The target is a DUF4286 family protein from Bacteroidota.

Target sequence: MILYNVTVSIDYDVHTNWLKWMKEVHVPNVLATGLFIENKIAKIHAEEEGGVSYSIQYLLKSWEDYHNYKKKFSLELQKEYHAAYGNKSVAFRTVLEILHHATT

Starting nanobody (VHH), numbered sequentially along the chain: QLQLVESGGGLVQAGGSMRLSCAASGSSISTTGGWHRQAPGKQRELVAAILKGFNLYDDSVKGRFTISRDNTKNTVYLQMNSLKVEDTAVYYCARLVWDGNGYSTYWGQGTQVTVSS

Co-folded model of the target and the binder:
């Protein structure tokens, strides 16, 4: 299992509109590629001046699905994001390999 | 719940054209949907998606396939032109729906497209 994580600091004055747009537009567009099995958006609770931080998490089954996303679709979806909020946010992208997952 | 019915598949000669239809019945009119295909022995892959604000196409179908929709009929179409033998697959319609807790992808049962040389 591969977790594609995007950590975003979004300007305080637009973060509510950004979250609405993420849920209604951007996340559905990403999921429509068919490569992701799960999305979560989590608020990062930290003291921060001028912005609000979020973790946007996209789960994939395999490295192959991640590489297909990066190769085929990520540029167009990042262009959509940049056109809407690129000048109002800072994003940091990490790819994580899930080594252990337990539920109760 | 949303139910999806694909239609329009069948046998066609290489160079031919075909239109697939995906009619949805249920409570949701989704603006995000797509067509996927699965050839024998291969993984299911995206062919085309109709997204909010733009469309996506797999590179292998760009310029040949066009995705469109008719919201009055709650139907998504895939126009396939200049068909090639490698386009032979089962084609699945998919729709994304918000259910109050998260997104769910609804899949059709699939329609066979066979391109003969």
């Amino acid at each position: 299992m591969i977790l594609y994580n995007v950590t975003v600091s979004i300007d305080y004055d637009v973060h509510t509109n950004w979250l609405k747009w993420m849920k209604e537009v951007h996340v559905p567009n990403v999921l429509a590629t068919g490569l992701f099995i799960e999305n979560k958006i989590a608020k990062i609770h930290a003291e921060e001046e001028g912005g609000v931080s979020y973790s946007i998490q996209y789960l994939l089954k395999s490295w192959e699905d991640y590489h297909n996303y990066k190769k085929k679709f990520s540029l167009e979806l990042q262009k959509e994001y940049h056109a809407a909020y690129g000048n109002k946010s800072v994003a940091f992208r990490t790819v994580l390999e899930i080594l252990h997952h337990a539920t109760t | 719940q949303l139910q999806l019915v694909e239609s329009g598949g069948g046998l066609v000669q290489a160079g031919g054209s075909m239109r697939l239809s995906c009619a949805a019945s249920g409570s949701s009119i989704s603006t995000t949907g797509g067509w996927h295909r699965q050839a024998p022995g291969k993984q299911r892959e995206l062919v085309a998606a109709i997204l909010k604000g733009f469309n996506l196409y797999d590179d292998s179908v760009k310029g040949r396939f066009t995705i469109s929709r008719d919201n009055t009929k709650n139907t998504v179409y895939l126009q396939m032109n200049s068909l090639k033998v490698e386009d032979t697959a089962v084609y699945y319609c998919a729709r994304l729906v918000w259910d109050g807790n998260g997104y769910s992808t609804y899949w059709g049962q699939g329609t066979q497209v066979t391109v003969s040389s």

All structures here are computed, and every effect on binding is a prediction drawn from them, not a measurement.

## Mutant 1: N55D

N55, in the binder's CDR2, has no steady contact with the target. With aspartate there, the modelled interaction gets stronger, and this mutant replaces the starting design as the reference. D55 makes no lasting contact either, but binder K62 gains a salt bridge to target E76, so the benefit may be indirect.

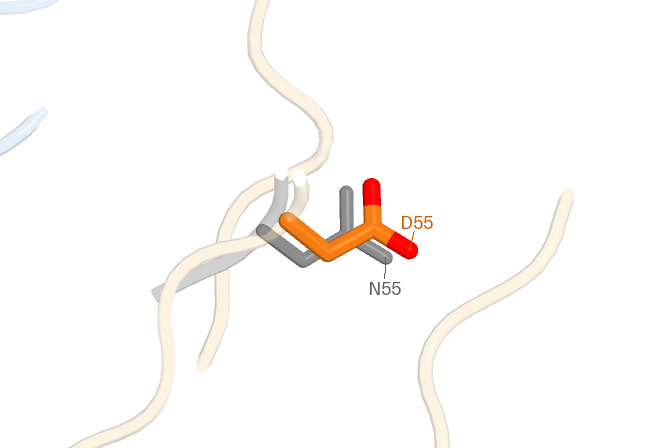
N55D, with the old side chain gray and the new one orange; target residues, blue in the close-ups, are too distant to appear here. Only one of the repeated predictions is pictured each time, with dashes for its possible hydrogen bonds; some don't hold up in repeat predictions, and the text doesn't count them.

## Mutant 2: F54G/G102Q/Y103W

F54 in CDR2 rests against target E80. In CDR3, G102 has no steady partner, while Y103 covers target P28 and L31 and hydrogen-bonds to the backbone of K23. The mutant is predicted to bind more weakly and is dropped.

W103 keeps the tyrosine's contacts, but neither G54 nor Q102 engages the target, and binder L56 and K62 both lose target E76. Removing the phenyl ring is a plausible cause, though this mutant does not isolate it.

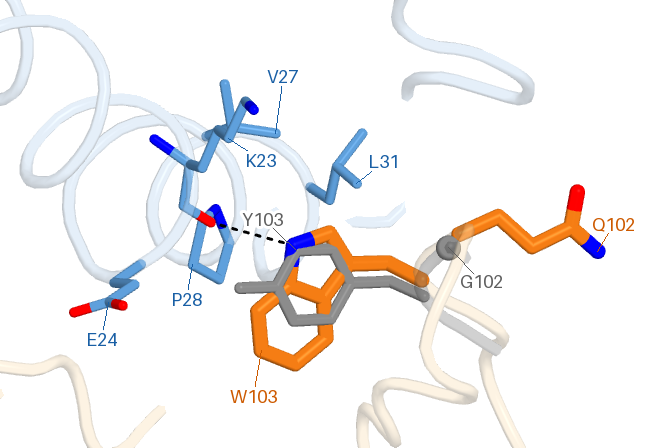
Y103W and G102Q with target K23, E24, V27, P28 and L31.

## Mutant 3: Y103K

Lysine replaces the binder tyrosine that spans target K23, P28 and L31. The substitution is predicted to be strongly deleterious, so the reference stands. K103 retains only the P28 contact. A flexible, charged chain probably covers this nonpolar patch less well than a broad ring.

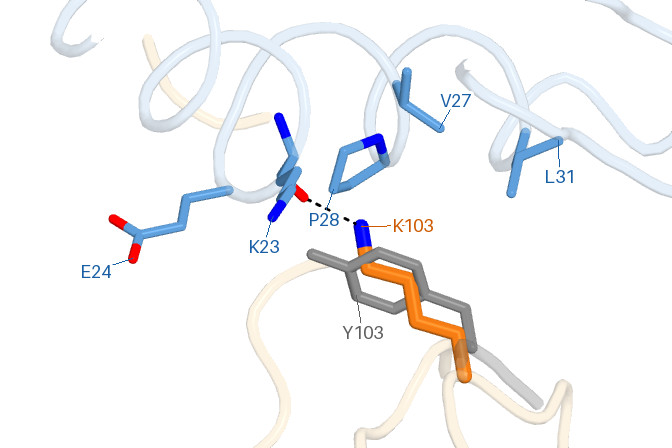
Y103K beside target K23, E24, V27, P28 and L31.

## Mutant 4: L56K

L56 in CDR2 lies against target F73 and E76. Lysine is expected to hurt considerably and is not kept.

K56 still meets F73 and forms a salt bridge with E76, but contacts shift elsewhere. Binder Q43 and W107 gain partners, while the links from binder L46, K52 and D58 to target T33, E24 and K72, respectively, disappear. The new ion pair apparently cannot repay that disruption or the cost of placing a charge beside F73.

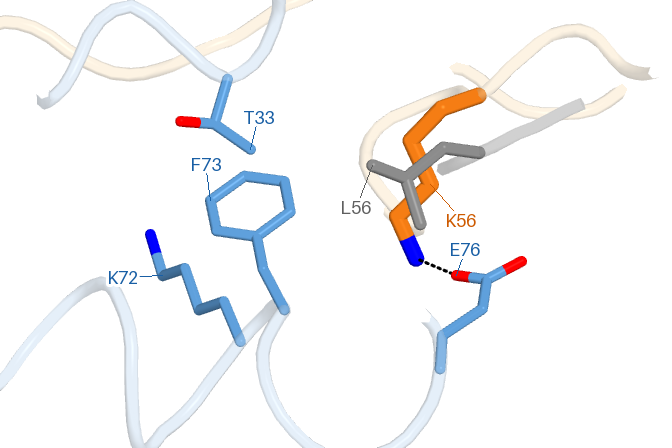
L56K among target T33, K72, F73 and E76.

## Mutant 5: K52E/S104R/T105W

K52 in CDR2 touches target V25, hydrogen-bonds to the E24 backbone and uses its own backbone to bond with N29. S104 and T105 in CDR3 have no steady partners. The modelled interaction gets much weaker, leaving the reference unchanged.

The binder cannot be placed reliably, so its new contacts are unknown. Repulsion between E52 and target E24 is one possibility, but the other substitutions could contribute.

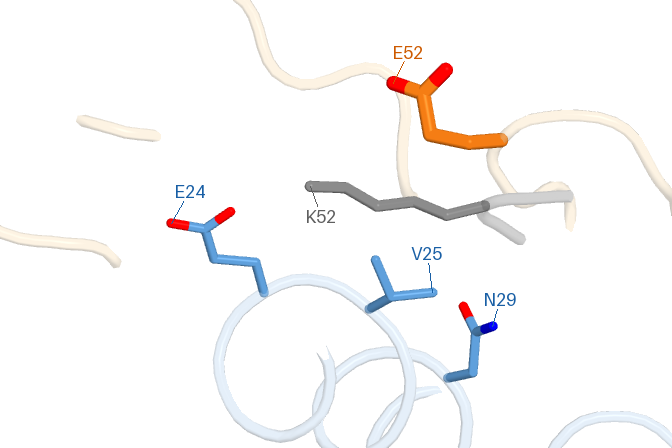
K52E, laid onto the reference pose, with target E24, V25 and N29.

## Mutant 6: K52E/D99S/N101Y

The same charge reversal beside target E24, V25 and N29 now accompanies substitutions at D99 and N101, two CDR3 residues without stable contacts. This mutant is predicted to bind far more weakly and is set aside. Its placement is also uncertain. Suspicion falls on the shared K52E, although it is not tested alone.

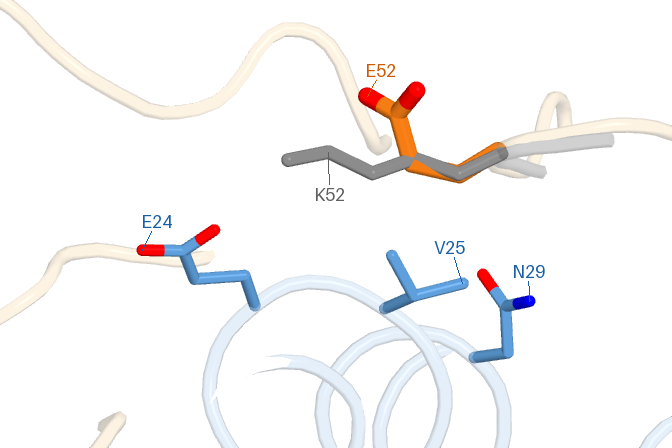
K52E near target E24, V25 and N29.

## Mutant 7: L51N/L56I/L96M

Three binder leucines change: L51 in CDR2 touches target N29, L56 meets F73 and E76, and L96 in CDR3 sits against P28 and L31. The combination is predicted to be highly deleterious, so all three leucines stay.

N51 adds a hydrogen bond to target N29, I56 trades E76 for L77, and M96 keeps the leucine's partners. Binder T32 and F54 gain contacts, but K52 loses target E24 and V25, and binder E45 loses its salt bridge to K72. Altered side-chain shapes may disturb the overall fit, with no single substitution clearly responsible.

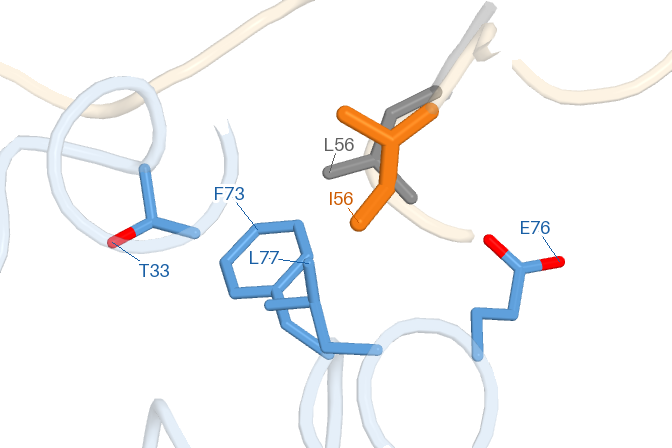
L56I with target T33, F73, E76 and L77.

## Mutant 8: F54M/L56I/Y103N

In the reference, binder F54 meets target E80, L56 meets F73 and E76, and Y103 meets K23, P28 and L31. Replacing all three is expected to hurt greatly, and none is carried forward. No dependable binding geometry emerges. Losing aromatic surface from both CDR2 and CDR3 is a reasonable explanation.

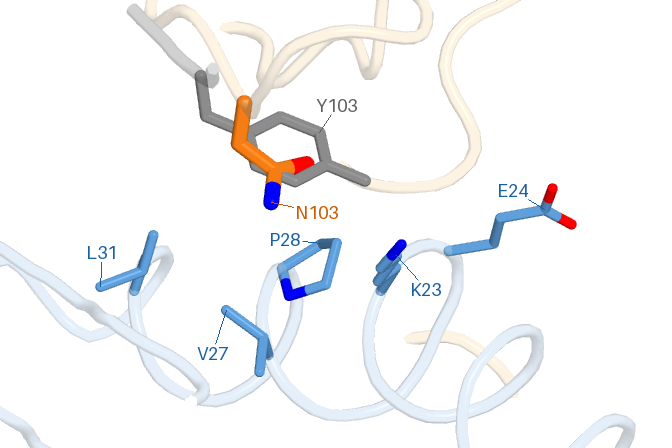
Y103N alongside target K23, E24, V27, P28 and L31.

## Mutant 9: T32S/F54L/D58F

T32 in CDR1 only grazes target N29 and A32. In CDR2, F54 contacts target E80 and D58 forms a salt bridge with K72. Predicted binding is much weaker, and the reference holds. The model settles on no clear arrangement. Phenylalanine cannot replace the D58 ion pair and leucine offers less surface than F54, so either change might matter.

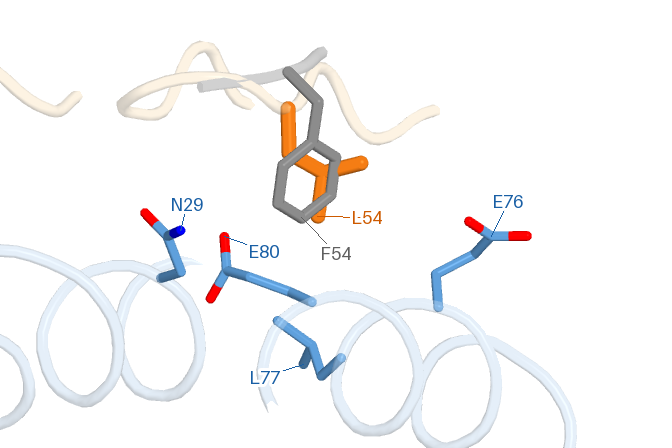
F54L with target N29, E76, L77 and E80.

## Mutant 10: T105F

T105 in CDR3 has no consistent contact with the target. Phenylalanine is predicted to be beneficial, and the reference becomes N55D/T105F.

F105 reaches target L31, A32 and G34, where a helix gives way to a loop. The ring probably buries nonpolar surface beyond threonine's reach, outweighing the loss of the salt bridge between binder K62 and target E76.

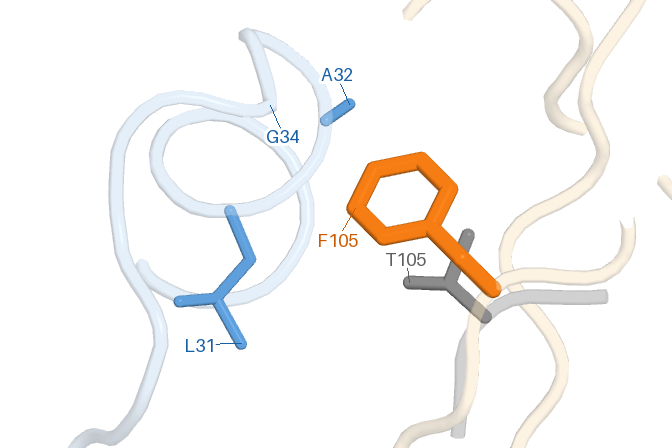
T105F beside target L31, A32 and G34.

## Mutant 11: K52G

Glycine replaces the binder lysine that contacts target E24, V25 and N29. The modelled interaction gets weaker, so lysine stays. G52 merely brushes target N29 and E80, and even the backbone hydrogen bond is gone. Besides making its own contacts, the side chain may help hold CDR2 in position.

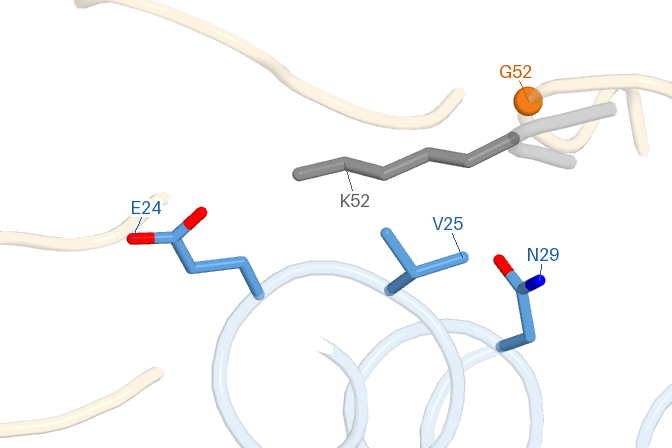
K52G with target E24, V25 and N29.

## Mutant 12: T32R/G102Q/Y103W

Binder T32 and G102 lack steady contacts in this reference, while Y103 engages target K23, P28 and L31. The mutant is predicted to bind more tightly, and all three substitutions enter the reference.

R32 hydrogen-bonds to target N29 and the backbones of E24 and V25, and lies along P28 and A32. Q102 has no stable partner. W103 keeps P28 and L31 but lacks the K23 bond, and binder K52 loses its bond to E24. Arginine's reach and hydrogen-bond donors make it the likeliest contributor, though it is not tested alone.

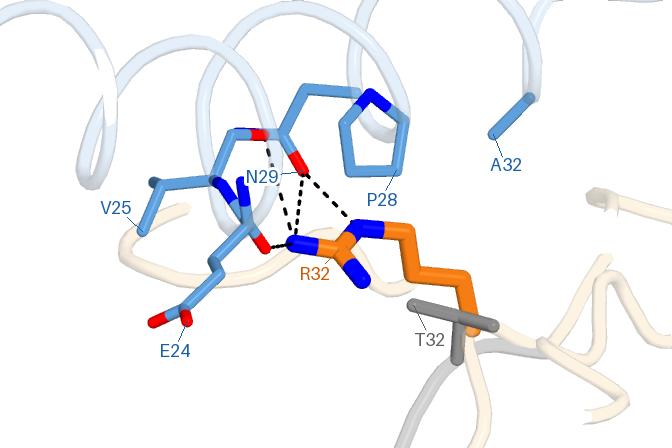
T32R among target E24, V25, P28, N29 and A32.

## Mutant 13: L96N

Binder L96 now sits against target P28, L31 and A32. Asparagine is expected to hurt substantially and is not adopted. N96 holds only A32, and a new contact between binder Q43 and target E64 does not compensate. A polar amide is probably ill suited to this hydrophobic helix face.

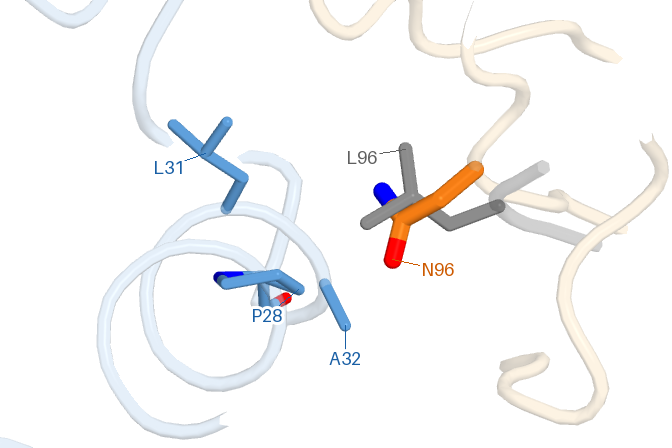
L96N with target P28, L31 and A32.

## Mutant 14: K52Y

Binder K52 still touches target V25 and bonds to N29 through its backbone. With tyrosine, the binder is predicted to bind more weakly, so the reference remains.

Y52 preserves both interactions, so its own contacts do not explain the result. Binder F54 does lose target L77, and the missing positive charge near target E24 may also count, which would fit the glycine and glutamate mutants.

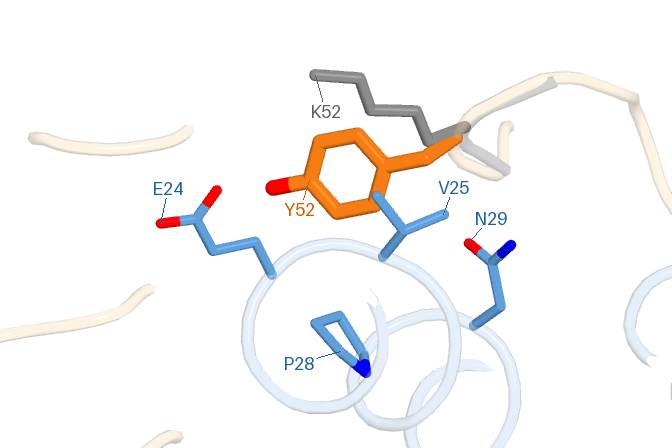
K52Y near target E24, V25, P28 and N29.

## Mutant 15: F54G

The ring of binder F54 lies across target L77 and E80. Removing it makes the modelled interaction much weaker, and phenylalanine is retained. G54 has no steady partner and no other contacts change, suggesting that the ring's own packing matters. The same loss could account for mutant 2.

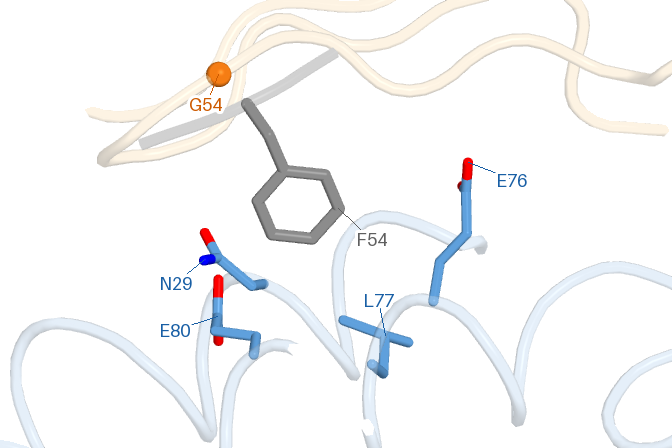
F54G with target N29, E76, L77 and E80.

## Mutant 16: L56H/Y57W/F105Y

Binder L56 contacts target F73 and E76, its CDR2 neighbor Y57 just skims F73, and F105 covers L31, A32 and G34. Together the substitutions are predicted to be severely deleterious and are discarded. The complex is too uncertain to assign contacts. Added polarity at 56 and 105, or extra bulk at 57, could be responsible.

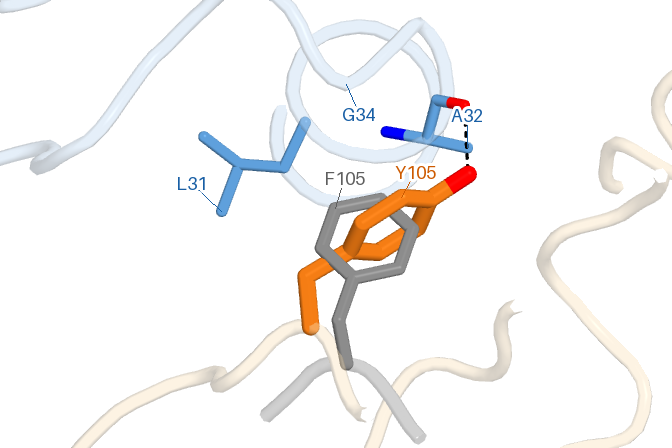
F105Y beside target L31, A32 and G34.

## What the predictions favor

The best design is mutant 12, which carries T32R/N55D/G102Q/Y103W/T105F and is predicted to bind far more tightly than the starting nanobody.

Final sequence: QLQLVESGGGLVQAGGSMRLSCAASGSSISTRGGWHRQAPGKQRELVAAILKGFDLYDDSVKGRFTISRDNTKNTVYLQMNSLKVEDTAVYYCARLVWDGNQWSFYWGQGTQVTVSS

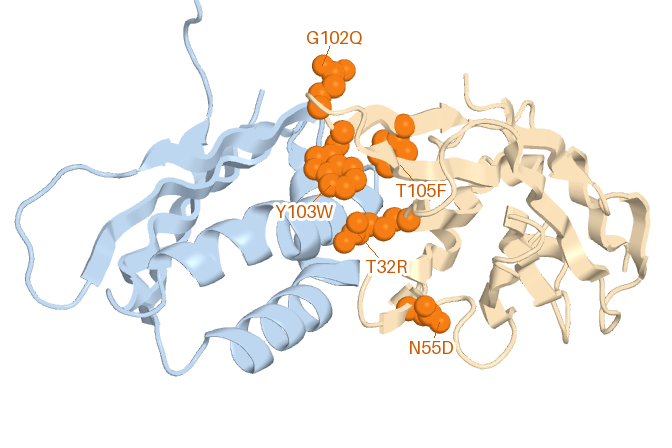
The whole final complex, with the target pale blue, the binder pale orange and side chains that differ from the start as orange spheres.

The predictions favor hydrophobic CDR3 side chains over target P28, L31, A32 and G34: leucine at binder position 96, an aromatic ring at 103 and phenylalanine at 105. Along the target helix bearing F73, E76, L77 and E80, they favor binder F54 and L56, with framework L46 also meeting F73.

Polar contacts surround this packing in the best model. Binder R32 and K52 engage the target's E24 to N29 stretch, binder E45 and D58 pair with target K72, and binder Q43 bonds to target D65. Aspartate at binder position 55 is expected to help without direct contact, whereas R32, Q102 and W103 are supported only as a group.

The predictions argue against lysine at binder positions 56 or 103, asparagine at 96, removing the F54 ring or replacing K52. They also disfavor gaining a salt bridge or hydrogen bond at the expense of an interface leucine.